# Side-chain changes in a minibinder for a bacterial helix-turn-helix protein

The target is a bacterial helix-turn-helix domain-containing protein.

Target sequence: MDIRPIKTDQDHGAALAEIEACRGAPEGSEEADRLDVLVTLVESYEARRWPLEPDQDFDPVDVLRHAIDELGHTQSELADLLGSRSRASEILSRRRALTVDMIRTISAAWKIPAELLVRPYRIDSAA

Starting binder sequence: SALEALVQGARSFALSLPGVRLKSVKIDREALRIELEFEFDEGADEREERLVRTLLQLLEYLMQIVRSGGEESEEKAVQLFKKWVRYARRQ

Folding the sequences together gives this model.
């Protein structure tokens, strides 16, 4: 049994492949213990390699802002889709929730999977 | 690379879903395309199936960005993907 540090993206891929191949090892076996260690090493590597800000949760506004920043859409386009500049601004600043109707409209127009836009998230109060 | 980061992230996420196994991975580095195929155990629940469906839709969406963008856009795509994976593991 060889357990080695994960130092590179190549090491990471190999560790994942090994976990996949040995998945389902009997509980209490040496193979299961080895997999537990590999999973821990993989998790540690991922946290170091792709650090994320601790208090930043994924939400639909992340997807909308990403579409504007990276796919060439605009806040003005969003305002047109929603019929209101104030609605667009409030949605992007997390002061207004997306309704089902808004989600359908945005998803169809911007080719964003609706499932990325359908989730509860906290709305910042104006106060 | 962005392709490898996205593929490895998807593989890692699938390992957190007991009813899901990754069946195949096909990477076309010239076309900047990723194809992942998953299998579901008989006991897999609707949550796991929905999460995998969303994963695949997100990857398809992000690959548009990777194909059309430069290094900065690729980094942002990987960041958004990793952020979603963290969220999805908490579900």
């Amino acid at each position: 049994m060889d357990i080695r540090p994960i130092k590179t993206d190549q090491d990471h891929g190999a560790a994942l492949a090994e976990i996949e191949a040995c998945r389902g090892a009997p509980e209490g076996s040496e193979e299961a213990d080895r997999l537990d260690v590999l999973v821990t090493l993989v998790e540690s590597y991922e946290a170091r390699r792709w650090p994320l800000e601790p208090d930043q949760d994924f939400d639909p506004v992340d997807v909308l802002r990403h579409a504007i920043d990276e796919l060439g859409h605009t806040q003005s386009e969003l305002a047109d889709l929603l019929g209101s500049r104030s609605r667009a601004s409030e949605i992007l600043s997390r002061r207004r929730a997306l309704t089902v109707d808004m989600i359908r409209t945005i998803s169809a127009a911007w080719k964003i999977p609706a499932e990325l836009l359908v989730r509860p998230y906290r709305i910042d109060s104006a106060a | 690379s962005a392709l490898e980061a996205l593929v490895q992230g998807a593989r890692s996420f699938a390992l957190s879903l007991p009813g899901v196994r990754l069946k195949s991975v096909k990477i076309d580095r010239e076309a900047l395309r990723i194809e992942l195929e998953f299998e579901f155990d008989e006991g897999a629940d609707e949550r796991e199936e929905r999460l995998v469906r969303t994963l695949l839709q997100l990857l398809e969406y992000l690959m548009q960005i990777v194909r059309s963008g430069g290094e900065e856009s690729e980094e942002k795509a990987v960041q958004l993907f990793k952020k979603w994976v963290r969220y999805a593991r908490r579900q």

All structures and binding effects described here are computed predictions, not measurements.

## Round 1

Problem: What happens on changing lysine 83 to phenylalanine in the binder's third helix?

Solution: The predicted effect is negative, so the starting design remains the baseline. Lys83 lies against target Gln56 and Phe58 and forms a salt bridge with Asp62. Phenylalanine instead meets target Leu52, Arg119 and Pro120, and the binder shifts. Losing the charge pair probably outweighs the new packing.

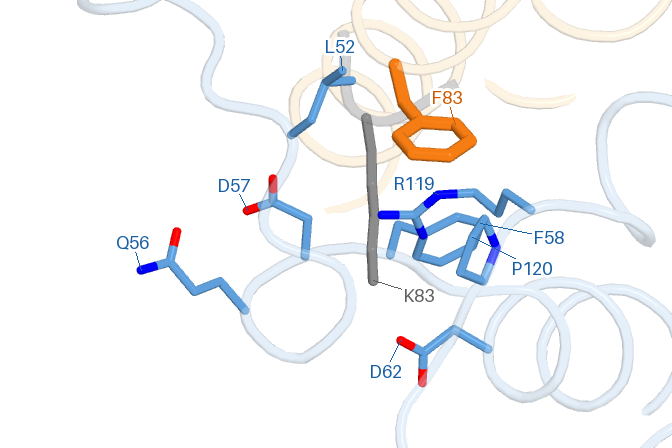
Lysine 83 (gray) to phenylalanine (orange), with target residues in blue, including Leu52, Phe58, Asp62 and Arg119. Here and below, any dashes link polar atoms that lie close in one sampled model; the text follows the consensus of the predictions, so the two can differ.

## Round 2

Problem: Does changing leucine 22 to glutamine, in the binder's first strand, matter?

Solution: Predicted affinity is about the same, and the baseline stays. Leu22 only grazes target Glu20, and glutamine finds no lasting partner, suggesting a peripheral position.

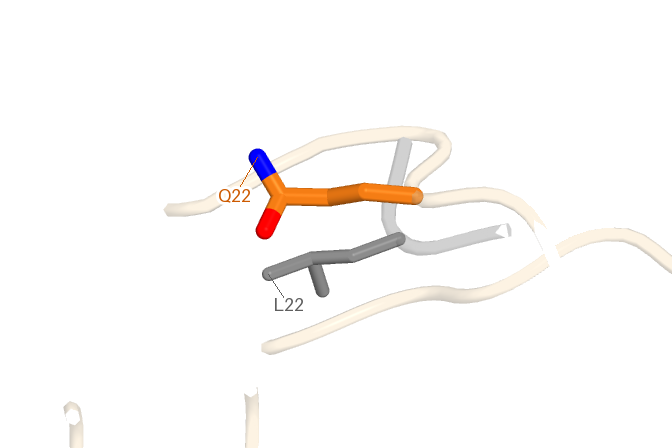
Leucine 22 to glutamine, with the old binder overlaid on the new pose and no target residue near enough to draw.

## Round 3

Problem: What follows from changing the binder's lysine 83 to arginine?

Solution: This variant is expected to be a much weaker binder and is set aside. It cannot be placed on the target with confidence, so no contacts explain the result. Arginine keeps the positive charge, which suggests that lysine's size or shape also matters beside target Asp62.

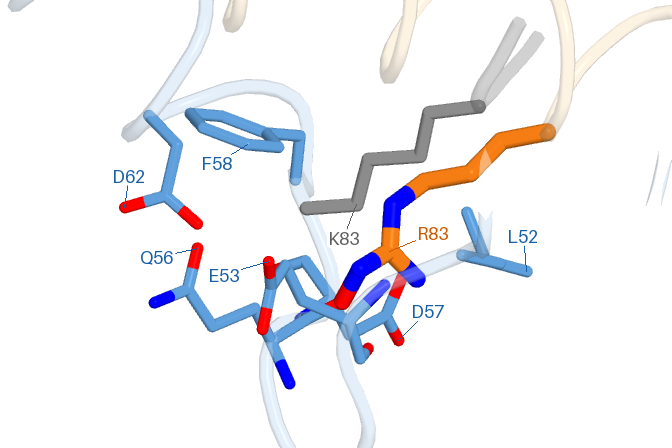
Lysine 83 to arginine, with target residues including Gln56, Asp57, Phe58 and Asp62.

## Round 4

Problem: How does the binder respond to changing tryptophan 84 to tyrosine in its third helix?

Solution: The change is expected to enhance affinity and enters the baseline. Tryptophan touches target Phe58, whereas tyrosine touches both Phe58 and Leu116. The binder's second helix also gains contacts with target Pro113 and Leu116, although some packing is lost elsewhere. The smaller ring may let this hydrophobic patch fit together better.

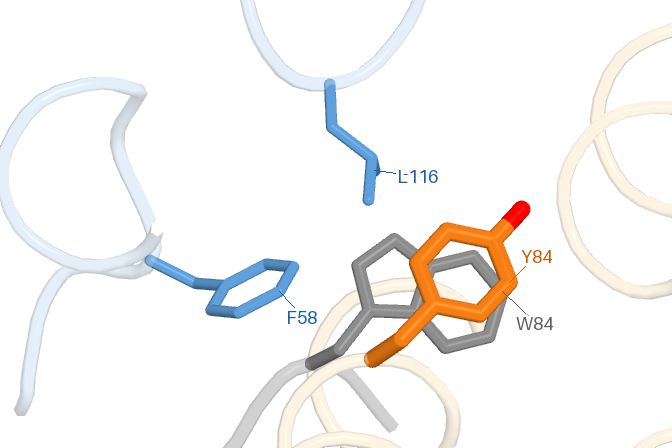
Tryptophan 84 to tyrosine, beside target Phe58 and Leu116.

## Round 5

Problem: In the same binder helix, what does changing lysine 82 to methionine do?

Solution: The predicted effect is positive, and Met82 is carried forward. Lysine rests against target Trp50; methionine keeps that contact and adds Glu46. A long, flexible, uncharged chain plausibly suits the tryptophan ring and the carbon portion of the glutamate.

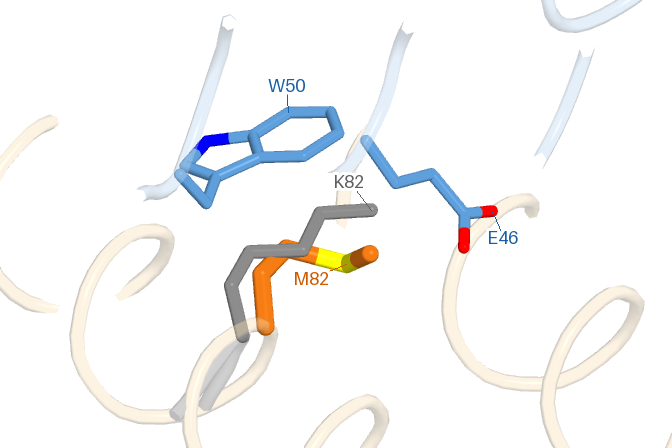
Lysine 82 to methionine, beside target Glu46 and Trp50.

## Round 6

Problem: What if the binder's tyrosine 84 is changed to valine?

Solution: Little difference in affinity is expected, so Tyr84 stays. Valine contacts the same target residues, Phe58 and Leu116. An aromatic ring therefore seems unnecessary here.

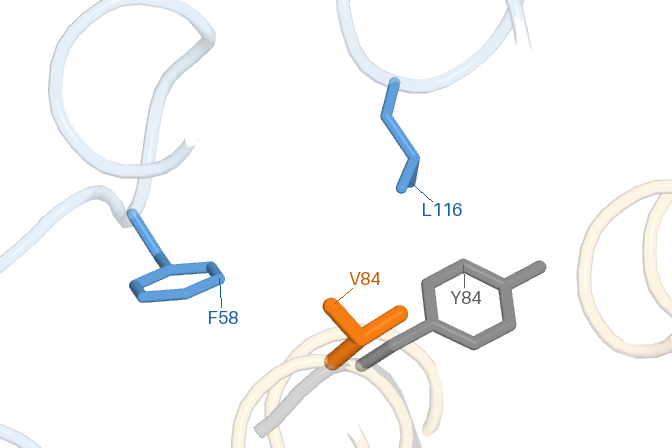
Tyrosine 84 to valine, with target Phe58 and Leu116.

## Round 7

Problem: How does changing leucine 80 to alanine, in the binder's third helix, turn out?

Solution: It is expected to reduce affinity sharply, and the baseline keeps Leu80. Leucine spans target Phe58 and His66, while alanine reaches only Phe58. Binder Thr54 also loses target Pro113 and Leu116. A lone methyl group probably leaves the middle of the interface underfilled.

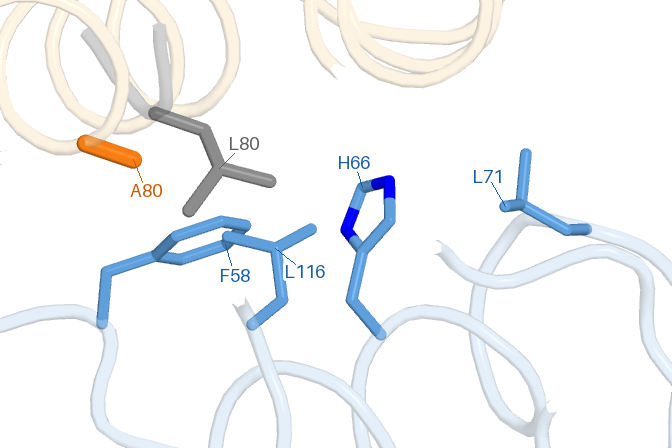
Leucine 80 to alanine, with target Phe58, His66, Leu71 and Leu116.

## Round 8

Problem: What is the effect of changing the binder's methionine 82 to valine?

Solution: A weaker binder is expected, so Met82 remains. Valine still touches target Trp50 but no longer Glu46. Its shorter reach may be responsible, and its branched shape is also generally less suited to a helix.

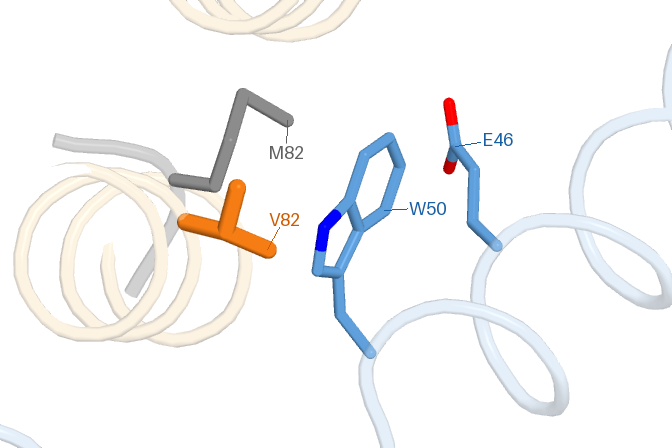
Methionine 82 to valine, with target Glu46 and Trp50.

## Round 9

Problem: What happens when the binder's third helix takes two changes, tyrosine 84 to methionine and arginine 86 to tryptophan?

Solution: The predicted effect is strongly negative, and neither is kept. Met84 gives up target Phe58 and Leu116 and only brushes Arg119. Arg86 lies against target Glu46, Ala47 and Leu52 and hydrogen-bonds to the Trp50 backbone; tryptophan touches Glu43 and Ala47 without that bond. Either loss could matter, and their shares cannot be separated.

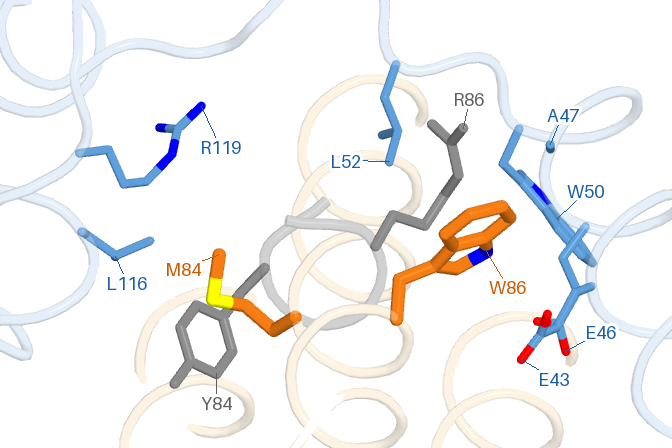
Tyrosine 84 to methionine and arginine 86 to tryptophan, with target residues including Glu43, Ala47, Trp50 and Leu116.

## Round 10

Problem: How does the binder fare on changing leucine 15 to alanine in its first helix and leucine 36 to alanine in its second strand?

Solution: The predicted effect is roughly neutral, leaving the baseline as it is. Ala15 keeps target Ile19 but loses Glu20, and position 36 has no consistent target contact in either form. The binder shifts, and new interactions with target Glu115, including a salt bridge from binder Arg53, may offset the losses.

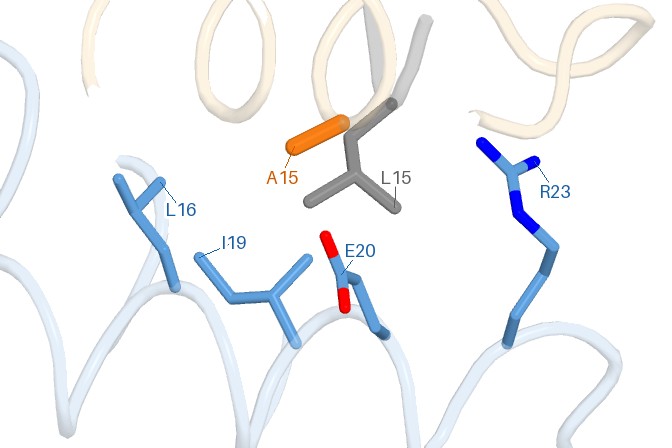
Leucine 15 to alanine, with target Leu16, Ile19, Glu20 and Arg23.

## Round 11

Problem: What comes of changing the binder's leucine 22 to tyrosine and, in its second helix, arginine 50 to lysine?

Solution: Expected affinity hardly moves, and neither change is adopted. Tyr22, like leucine, only skims target Glu20. Lys50 lacks arginine's salt bridge to target Glu115, but binder Arg53 forms one, which may compensate.

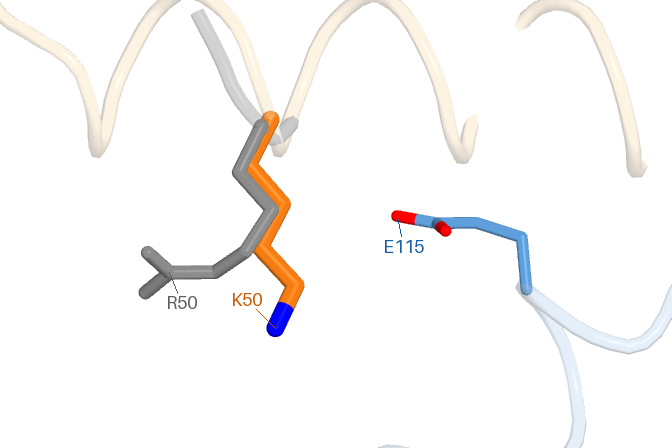
Arginine 50 to lysine, near target Glu115.

## Round 12

Problem: What results from changing tyrosine 61 to lysine in the binder's second helix, along with leucine 80 to tyrosine?

Solution: The pair is expected to reduce affinity and is dropped. Tyr61 contacts target Leu71, His73, Trp110, Lys111 and Ile112, with a hydrogen bond to His73. Lysine offers only a hydrogen bond to the Trp110 backbone. Tyr80 retains leucine's partners, target Phe58 and His66, so lost packing at position 61 is a plausible cause, though neither change is tested alone.

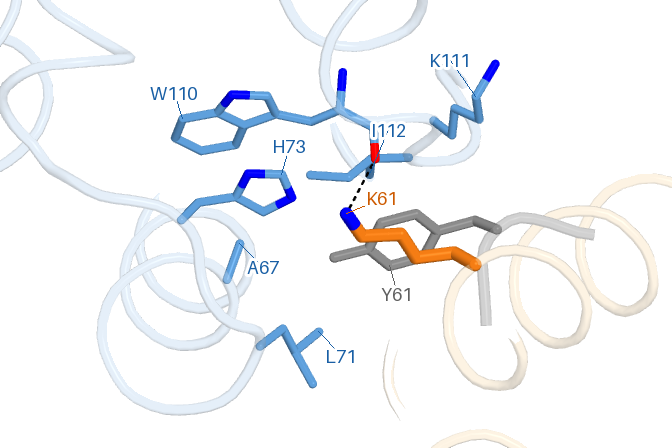
Tyrosine 61 to lysine, with target residues including Leu71, His73, Trp110 and Ile112.

## Round 13

Problem: What about changing arginine 11 to methionine in the binder's first helix and tyrosine 87 to phenylalanine in its third?

Solution: This variant is expected to bind about as well as the baseline, which stays. Position 11 trades a salt bridge with target Glu20 for hydrophobic contact with Leu16. Phe87 keeps target Phe58 and Arg119 and adds Asp57, suggesting that the ring can pack without its hydroxyl.

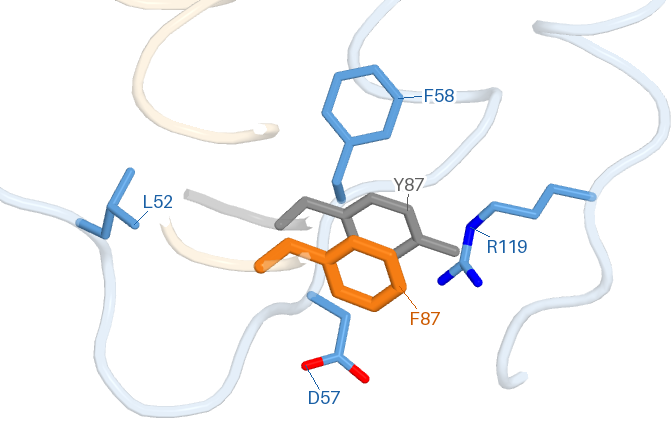
Tyrosine 87 to phenylalanine, with target Leu52, Asp57, Phe58 and Arg119.

## Round 14

Problem: How does changing the binder's arginine 50 to methionine play out?

Solution: No clear change in affinity is predicted, and Arg50 is retained. Methionine loses the salt bridge and scarcely reaches target Glu115. As in round 11, this charge pair appears dispensable.

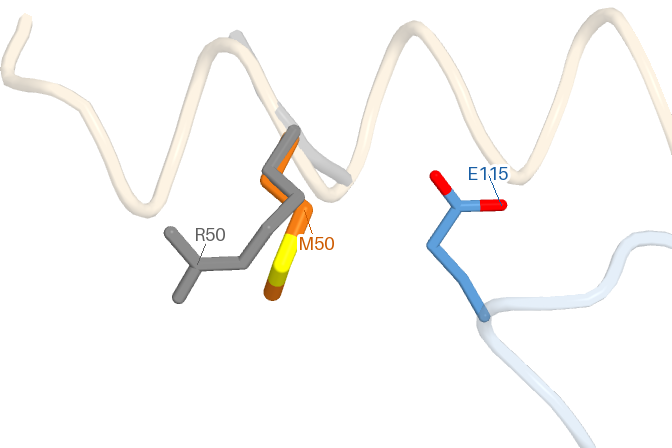
Arginine 50 to methionine, near target Glu115.

## Round 15

Problem: What happens on changing glutamine 79 to tyrosine and leucine 80 to asparagine, neighbors in the binder's third helix?

Solution: A much weaker binder is expected, and both changes are discarded. Gln79 makes only glancing contact, whereas tyrosine rests on target Trp50 and Gln56 and hydrogen-bonds to the Pro51 backbone. Polar Asn80, however, keeps target Phe58 and loses His66, just as alanine does. That parallel points toward position 80, although Tyr79 may contribute.

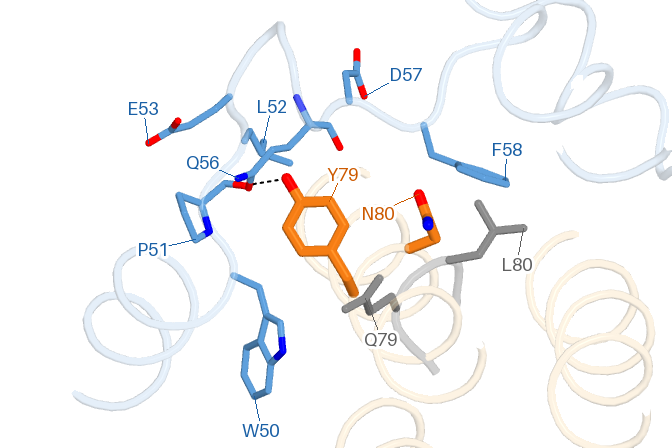
Glutamine 79 to tyrosine and leucine 80 to asparagine, with target residues including Trp50, Pro51, Gln56 and Phe58.

## Round 16

Problem: What follows from changing glutamine 57 to alanine and tyrosine 61 to phenylalanine in the binder's second helix?

Solution: Together they are expected to enhance affinity, and both join the baseline. Gln57 touches target Pro113, while the smaller alanine also meets Glu115 and Leu116. Phe61 loses the hydrogen bond to target His73 but keeps Leu71 and Ile112 and settles among Val63, His66, Ala67 and Leu116. Removing polar groups may let the helix sit more snugly on this largely hydrophobic surface, though neither change can be credited alone.

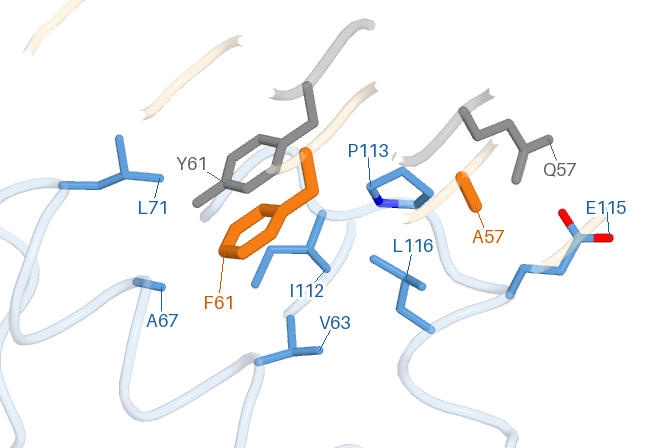
Glutamine 57 to alanine and tyrosine 61 to phenylalanine, with target residues including Val63, Leu71, Ile112, Pro113 and Leu116.

## Round 17

Problem: What does changing valine 78 to phenylalanine do in the binder's third helix?

Solution: The predicted effect is about neutral, so Val78 stays. Both side chains lean on target Trp50, and the larger one finds no additional partner.

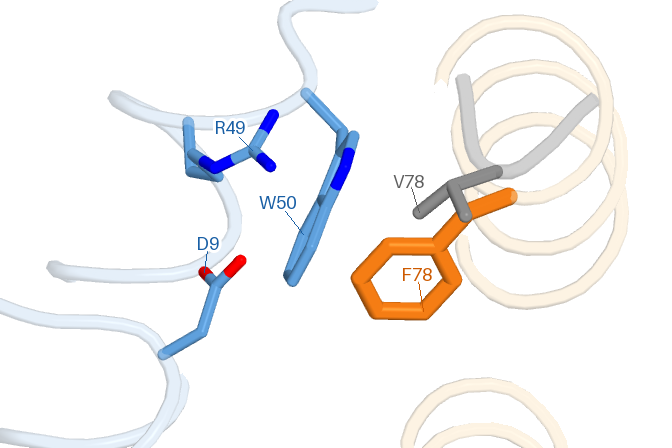
Valine 78 to phenylalanine, with target Asp9, Arg49 and Trp50.

## The best design

The design from round 16 is the best overall and is expected to be a far stronger binder than the start, with a confidently predicted interface. It carries tryptophan 84 to tyrosine, lysine 82 to methionine, glutamine 57 to alanine and tyrosine 61 to phenylalanine.

Final binder sequence: SALEALVQGARSFALSLPGVRLKSVKIDREALRIELEFEFDEGADEREERLVRTLLALLEFLMQIVRSGGEESEEKAVQLFMKYVRYARRQ

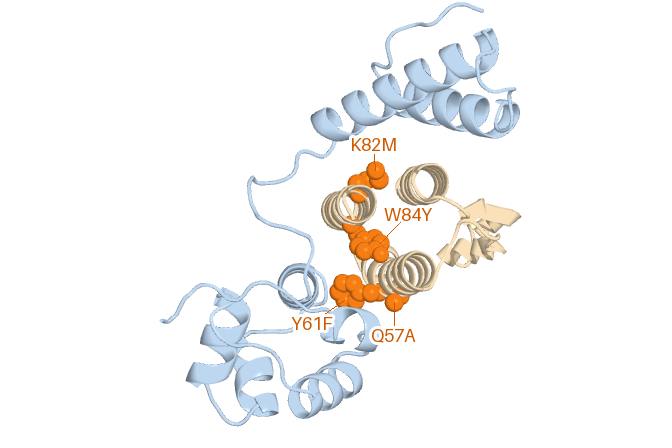
The final complex, with the target pale blue, the binder pale orange and side chains that differ from the start as orange spheres.

## What this target wants from a binder

The predictions favor well-fitted hydrophobic packing from the binder's second and third helices. On the second, they favor small Ala57 together with nonpolar, aromatic Phe61, covering the target surface around Val63, Leu71, Ile112, Pro113 and Leu116.

On the third, they favor leucine at position 80 to span target Phe58 and His66, methionine at 82 to reach target Glu46 and Trp50, and lysine at 83 to pair with target Asp62. At position 84, beside target Phe58, tyrosine is preferred to tryptophan, and valine does about as well. Arg86, which bonds to the target's Trp50 backbone, seems worth keeping, though the evidence comes from a paired change.

The predictions argue against alanine at binder position 80, valine at 82, and phenylalanine or arginine at 83. Paired changes also cast doubt on Lys61, Asn80, Met84 and Trp86. Binder positions 11, 15, 22, 36, 50, 78 and 87 tolerate the changes tried, with no clear predicted gain.